Fitting a minibinder to a Fur family regulator

A greasy patch ringed by charges poses an awkward chemical problem: a binder has to cover the oily side chains while leaving the nearby charged groups either paired or in water. This site on a Fur family transcriptional regulator from Thermoanaerobacteraceae was such a surface, with leucine, valine, methionine and phenylalanine set among lysines, arginine and aspartates. Every structure and binding outcome here was computed, not measured in an experiment.

The target sequence: MVICMVKNQKNLMPLLVKVLKDKGLKVTEKRQILLDVFLKNPDKHFDIDSLYEEVRKRWPHYGIATLYRNLKILVESDIISENLIGNKKYYELKMFSKKRIHAHLICKYCGNIDEYYSPELIKTVKEIGKKHDFDIYYGELNFYGICSNCKAGLLANSKEKS

The starting minibinder, a helical protein of 85 residues: SPEEEREQEMEARIYVELFIAKAEKEGDKELAKILLIIIDLGGFKNLRSLIDDAKKELFPEELKLFRKNIGKIRKLVKEALKEIQ

Modelled complex:
């Protein structure tokens, strides 16, 4: 039978609860529901509207004021990162946020954000710093384009119009 | 599988956060500093490969700090791997 790592994923919330406790935070049910959204979507950058949609799937009476309150507390406690991407605020677990040099692939049509990171990107940035006698501590690159899902839709629309 | 690899990375990142908290609680500023640098790296895949993956991406000055603390990091990783099993 398959011995798989899925068993380890069942236990990730208890580990995150330890992180909360180490920061002196109460571990409330509504706070755990919010954190579970991030745990189930580790590569997603959520805006407030998409977060609200997700928490209400789990708890239909989850209030928007409660969401803002929990986000504020978790951002102030360095558990959630609040990032400005393309003039819009997005949220993710801080431990999944890559603050060194990384890139965002931003879909112009649906707003989906993928992340790109590689050692080659780091090396290129180091070379840029050397050429300019500039100490680069961190940075982000935003690339705008079209995701695979929207590309399929755009191609279909283009065929219809042409 | 790509999902299993991502789950392993998620678990490793949570453990590194716990290592940072322990280092801070114990007043080990150098260990906390290098662990904070490591959590920001994008390249480590899981807890077993943490040390090897970190070496590939650390800047030379960061590598000096890492080497001074590698024994402590190995101990933390070893203890965490026992919990996973």
């Amino acid at each position: 039978m398959v011995i798989c790592m899925v068993k380890n994923q069942k236990n990730l919330m208890p580990l995150l609860v330890k992180v909360l406790k180490d920061k002196g935070l109460k571990v409330t049910e509504k706070r755990q529901i919010l954190l579970d959204v991030f745990l189930k979507n580790p590569d997603k950058h959520f805006d407030i509207d998409s977060l609200y949609e997700e928490v209400r799937k789990r708890w239909p009476h989850y209030g928007i004021a409660t969401l803002y309150r929990n986000l504020k507390i978790l951002v102030e406690s360095d558990i959630i990162s609040e990032n400005l991407i393309g003039n819009k605020k997005y949220y993710e677990l801080k431990m999944f946020s890559k603050k060194r040099i990384h890139a965002h692939l931003i879909c112009k049509y649906c707003g989906n954000i993928d992340e790109y990171y590689s050692p080659e990107l780091i090396k290129t940035v180091k070379e840029i710093g050397k050429k300019h006698d500039f100490d680069i501590y961190y940075g982000e690159l935003n690339f705008y384009g079209i995701c695979s899902n929207c590309k399929a839709g755009l191609l279909a629309n283009s065929k219809e119009k042409s | 599988s790509p999902e299993e690899e991502r789950e392993q990375e998620m678990e490793a990142r949570i453990y590194v956060e716990l290592f940072i908290a322990k280092a801070e609680k114990e007043g080990d500023k150098e260990l906390a500093k290098i662990l904070l640098i490591i959590i920001d790296l994008g390249g480590f895949k899981n807890l077993r490969s943490l040390i090897d993956d970190a070496k590939k991406e650390l800047f030379p000055e960061e590598l000096k700090l890492f080497r001074k603390n590698i024994g402590k990091i190995r101990k933390l990783v070893k203890e965490a791997l026992k919990e996973i099993q």

The binder laid its first helix across the hydrophobic patch, while later helices and loops made further contacts. Each variant made one substitution in the baseline, the best binder at that point, and was compared with it.

The series began with E11->D, in the binder's first helix, where the glutamate rested against target L12. The predicted result was a decline in binding, so E11 stayed. The variant could not be placed on the target with confidence, leaving no new contacts to read. Aspartate keeps the charge but is one methylene shorter, and it may have offered the leucine too little nonpolar surface.

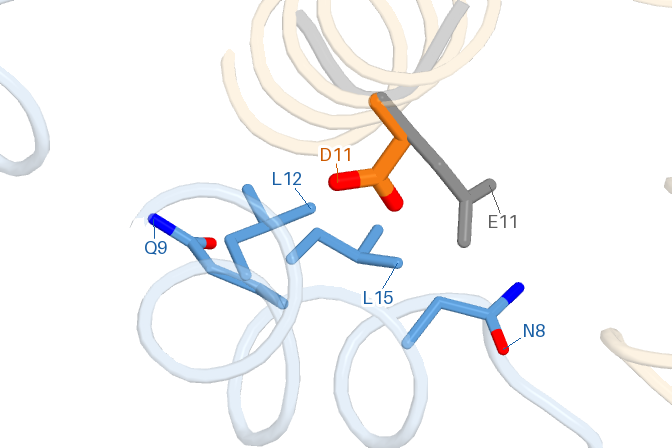
E11->D, overlaid on the earlier design's pose near target Q9, L12 and L15, with the old side chain in gray, the new one in orange and target residues in blue. These views use one predicted model apiece and draw its polar contacts as dashes; the text goes by what most predictions agree on, which may be fewer bonds.

One helical turn earlier, E7->Y replaced a glutamate that lay against target Q9. Given this substitution, the binder was predicted to bind far better, and it became the baseline. The tyrosine contacted target K10 and L12. Its broad ring probably covered the leucine and the lysine's hydrocarbon stem, extending the hydrophobic interface as a carboxylate could not.

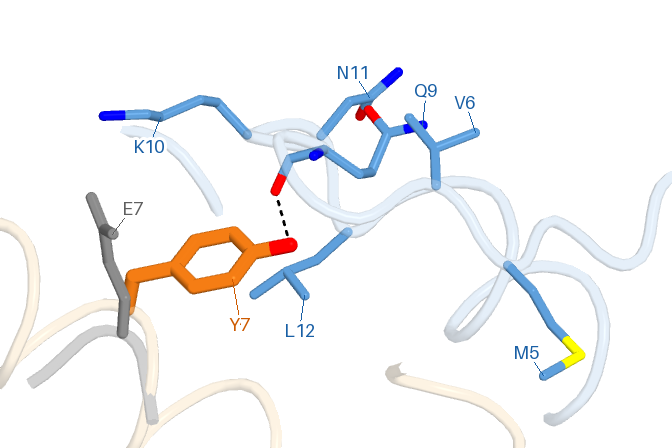
E7->Y beside target Q9, K10 and L12.

F59->D put an acid in a binder loop where phenylalanine leaned on target R100 and K126. In the prediction, it was indistinguishable from the baseline, and F59 was kept. The aspartate formed a salt bridge with target K126, as did binder E62. The new charge pairing may have roughly repaid the loss of the ring's packing.

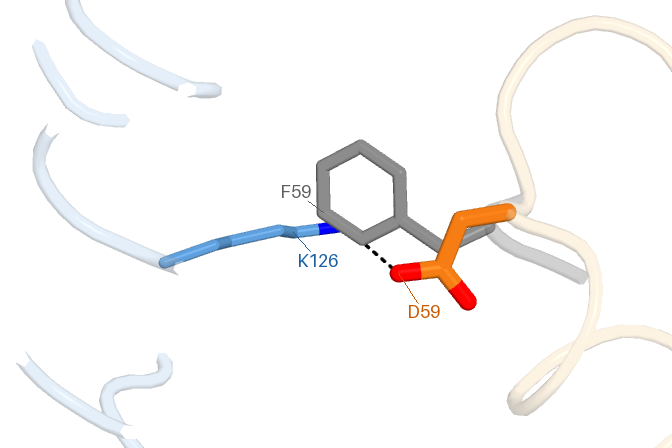
F59->D near target K126, with the old binder overlaid on the new pose.

Back in the first helix, M10->V altered a methionine nestled among target L12, L39, P42 and F96. This appeared to impair modelled binding, and the methionine remained. Valine held on to the other neighbors but no longer reached target L39. A short, branched side chain probably left this hollow underfilled, and valine is also less comfortable in a helix.

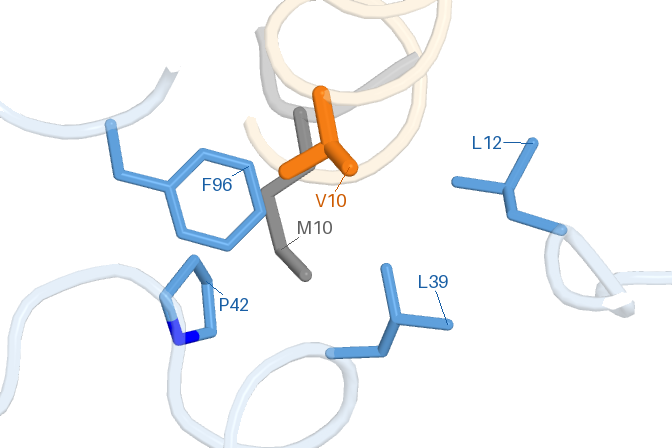
M10->V among target L12, L39, P42 and F96.

Further along that helix, E17->Q changed a glutamate that touched target V19 and M95 and formed a salt bridge with target K23. The variant was predicted to bind more tightly than the baseline and took its place. Glutamine retained both hydrophobic contacts, although the salt bridge disappeared, along with a contact between binder D40 and target K99. Those losses alone do not explain a gain. One possibility is that partly burying a charge beside valine and methionine had cost more than the salt bridge returned.

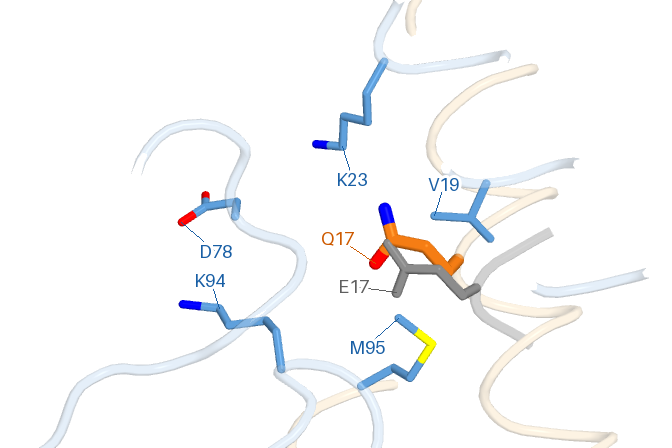
E17->Q with target V19, K23 and M95.

G43->A added a methyl group in the loop after the binder's second helix, where glycine only grazed target Y117. It brought no real shift in computed binding and was set aside. Alanine grazed the same tyrosine, apparently burying little extra surface, while binder R13 stopped packing against target K98.

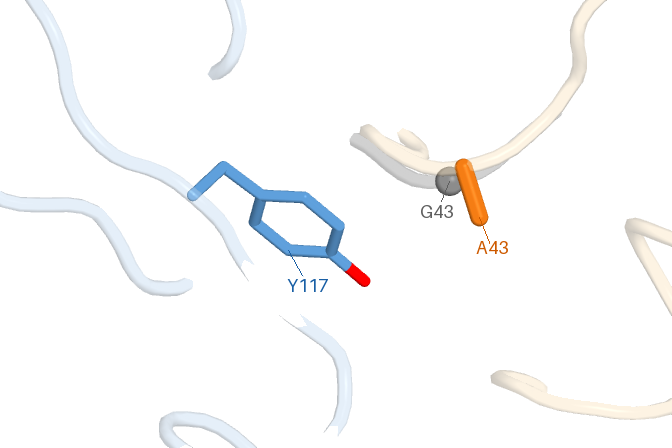
G43->A near target Y117.

Next door, G42->D replaced a loop glycine in faint contact with target K98 and Y117. With this change the binder was expected to bind much as before, so the glycine stayed. Aspartate made fuller contact with both residues. Elsewhere, binder I14 traded target M95 for L16, binder D40 regained target K99, and binder R13 moved away from target K98. These gains and losses may have cancelled out.

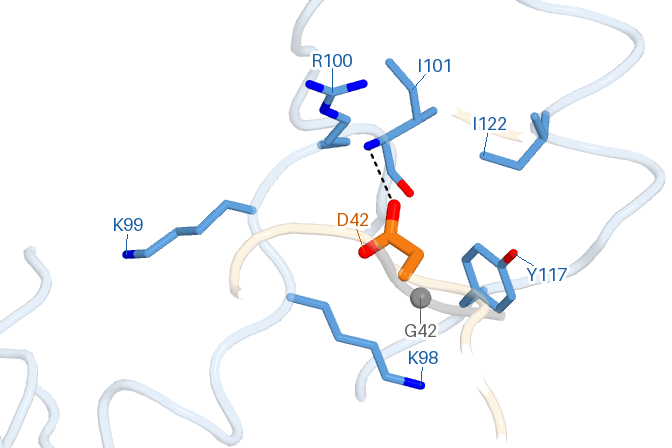
G42->D with target K98, K99 and Y117.

F59->H revisited the loop phenylalanine, which in this baseline touched target R100, K126 and Y137. Its predicted binding was hard to tell from the baseline's, and it was not adopted. Histidine kept only target Y137. Binder D40 gained a salt bridge and a backbone hydrogen bond with target K99, while binder L41 and E57 lost contacts with target R100, and E57 its hydrogen bond to target Y117. This edge of the interface seemed able to exchange one set of partners for another.

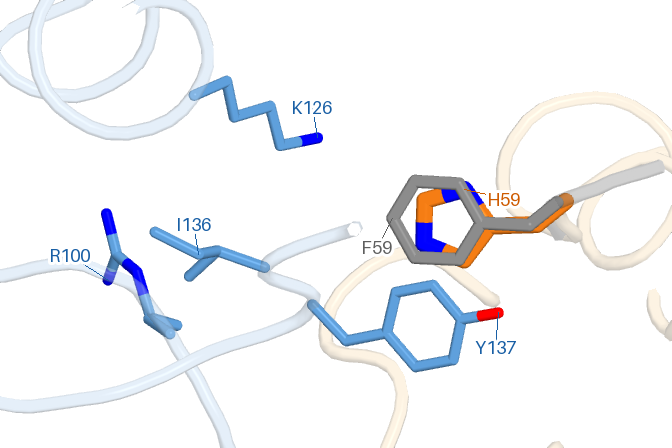
F59->H beside target R100, K126 and Y137.

A21->Y put a large ring late in the first helix, where alanine sat against target D22. It appeared to have no appreciable effect on predicted binding, and alanine was retained. The tyrosine spread over target V19, D22 and K23, while binder I14 reached target L16 and binder E61 hydrogen-bonded to target Y137. Extra coverage of a largely charged rim was perhaps worth little.

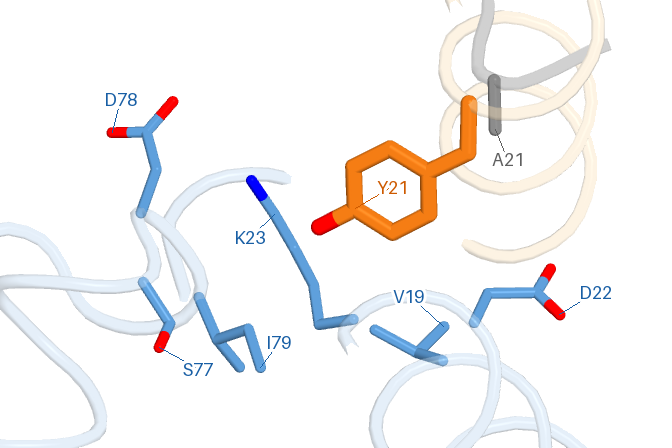
A21->Y near target V19, D22 and K23.

R13->K exchanged one positive residue for another in the first helix. The arginine lay against target M95, F96 and K98, close to that lysine's like charge. The variant came out looser than the baseline in the prediction and was dropped. Lysine still touched target M95 and F96, but it lost K98 and sat near the positive target K99, and binder L41 lost target R100. Since the charge was unchanged, arginine's longer reach and flat guanidinium group were the likelier advantage.

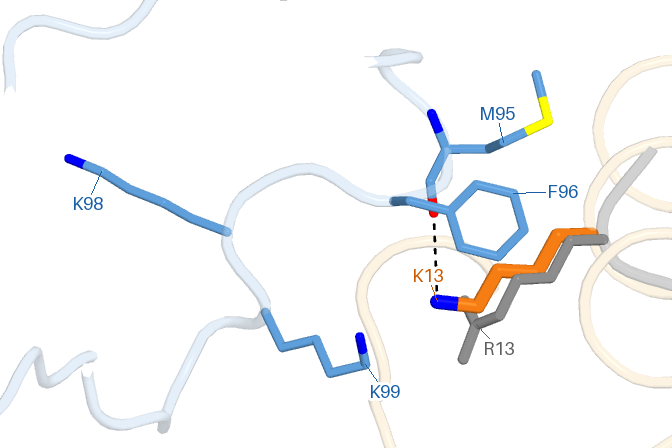
R13->K with target M95, F96, K98 and K99.

In the second helix, I39->R replaced an isoleucine that contacted target M95. What followed was an improvement in predicted binding, and the arginine joined Y7 and Q17 in the baseline. It preserved the methionine contact, lay along target K94 and formed a salt bridge with target D78, while binder I14 picked up target L16. Its long stem probably did the isoleucine's job as its tip reached the acid, a benefit that seemed to outweigh the nearby positive charge of target K94.

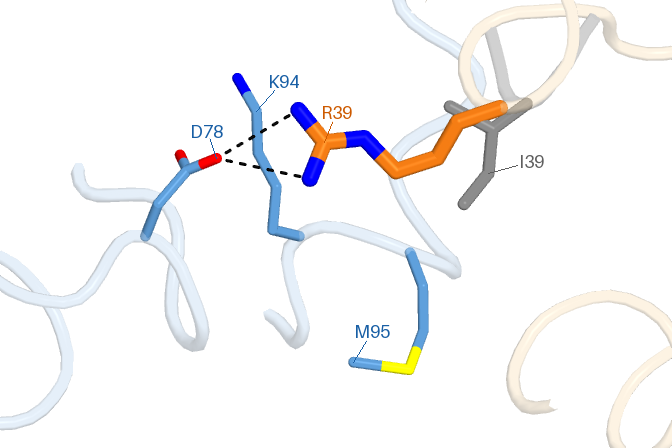
I39->R among target D78, K94 and M95.

G43->A was then tried on this new baseline, in which the loop glycine still brushed target Y117. The binder carrying it was predicted to bind no differently, and glycine again stayed. Alanine found no lasting partner on the target, which suggests that the methyl had nothing to cover. Binder R13 gained a hydrogen bond to the backbone of target M95, without evident benefit.

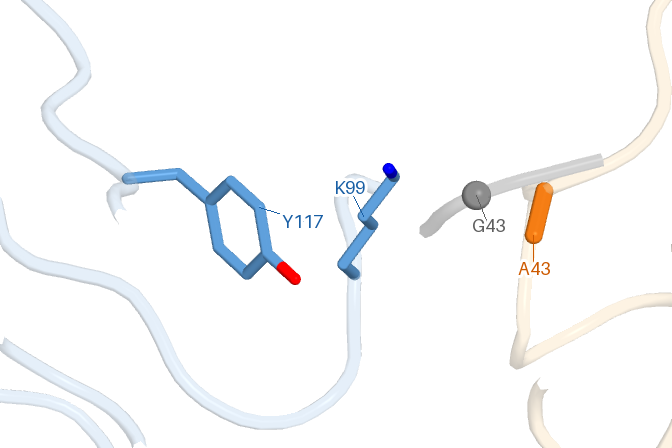
G43->A near target K99 and Y117.

L58->V shortened a binder loop residue that just skimmed target R100. Modelled binding was about level with the baseline, so leucine was kept. Valine skimmed target K126 instead. Binder R13 hydrogen-bonded to the backbone of target M95 and binder E57 settled against target Y117, but binder F59 lost target Y137. The position was probably too peripheral for this trim to matter.

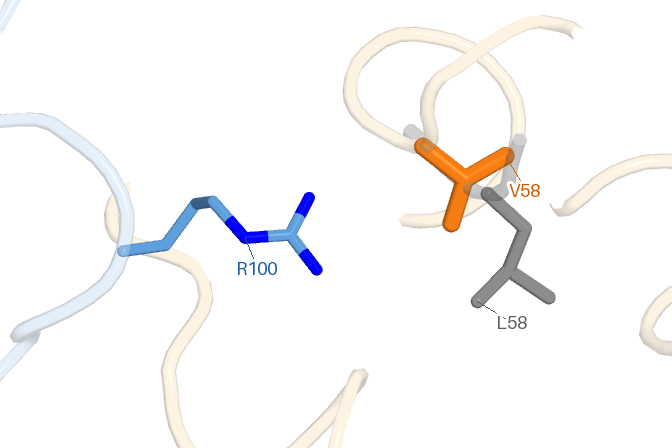
L58->V beside target R100.

A21->G removed the first-helix methyl group that rested on target D22. This appeared to leave computed binding unchanged and was not carried forward. Glycine hardly reached the aspartate, and binder D40 gained a backbone hydrogen bond with target K99. With both tyrosine and glycine tolerated, side-chain size seemed to count for little here.

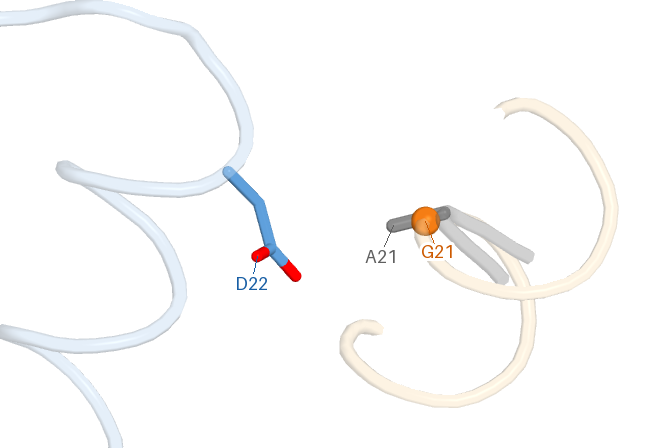
A21->G next to target D22.

E4->S changed a glutamate near the start of the first helix that had no consistent contact with the target. The variant's predicted binding was on par with the baseline, which stood. Serine had no steady contact either, as would suit a position facing solvent. Binder D40 again made its backbone hydrogen bond with target K99.

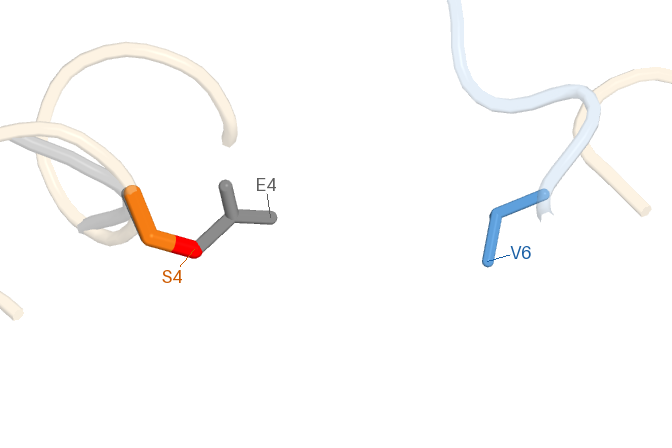
E4->S near target V6.

The best design overall carried E7->Y + E17->Q + I39->R. It was predicted to bind far better than the start, and its interface was modelled with confidence.

Its sequence: SPEEERYQEMEARIYVQLFIAKAEKEGDKELAKILLIIRDLGGFKNLRSLIDDAKKELFPEELKLFRKNIGKIRKLVKEALKEIQ

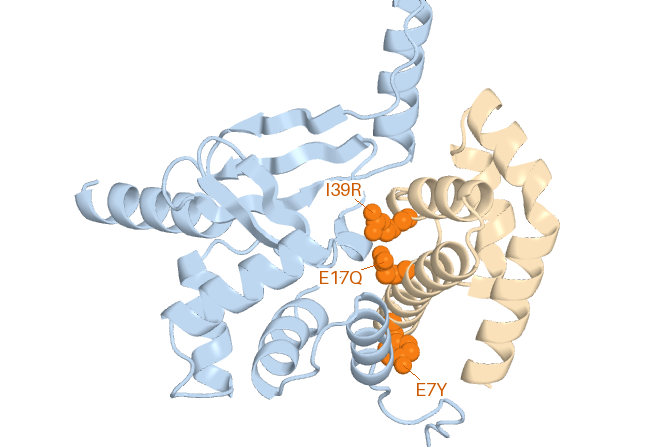
The whole final complex, with the target in pale blue, the binder in pale orange and the side chains from E7->Y + E17->Q + I39->R as orange spheres.

Taken together, the predictions favored a binder whose first helix covered the target's hydrophobic patch with side chains long or broad enough to reach it. On the binder, that meant an aromatic ring at position 7 against target K10 and L12, a methionine at 10 extending to target L39, and a neutral amide at 17 beside target V19 and M95. Glutamate was preferred to aspartate at 11, and arginine to lysine at 13. Binder I14, Y15 and L18 completed this face, though they were never varied. From the second helix, the predictions favored an arginine at 39 that could both touch target M95 and pair with target D78.

The changes to avoid, by the same predictions, were shortening binder positions 10, 11 or 13, even conservatively, and leaving glutamate at 7 or 17. The substitutions tried at 4, 21, 42, 43, 58 and 59 made little difference, even when they added salt bridges or packing. Modelled binding responded mainly to the shape and charge of the side chains around target L12 and M95.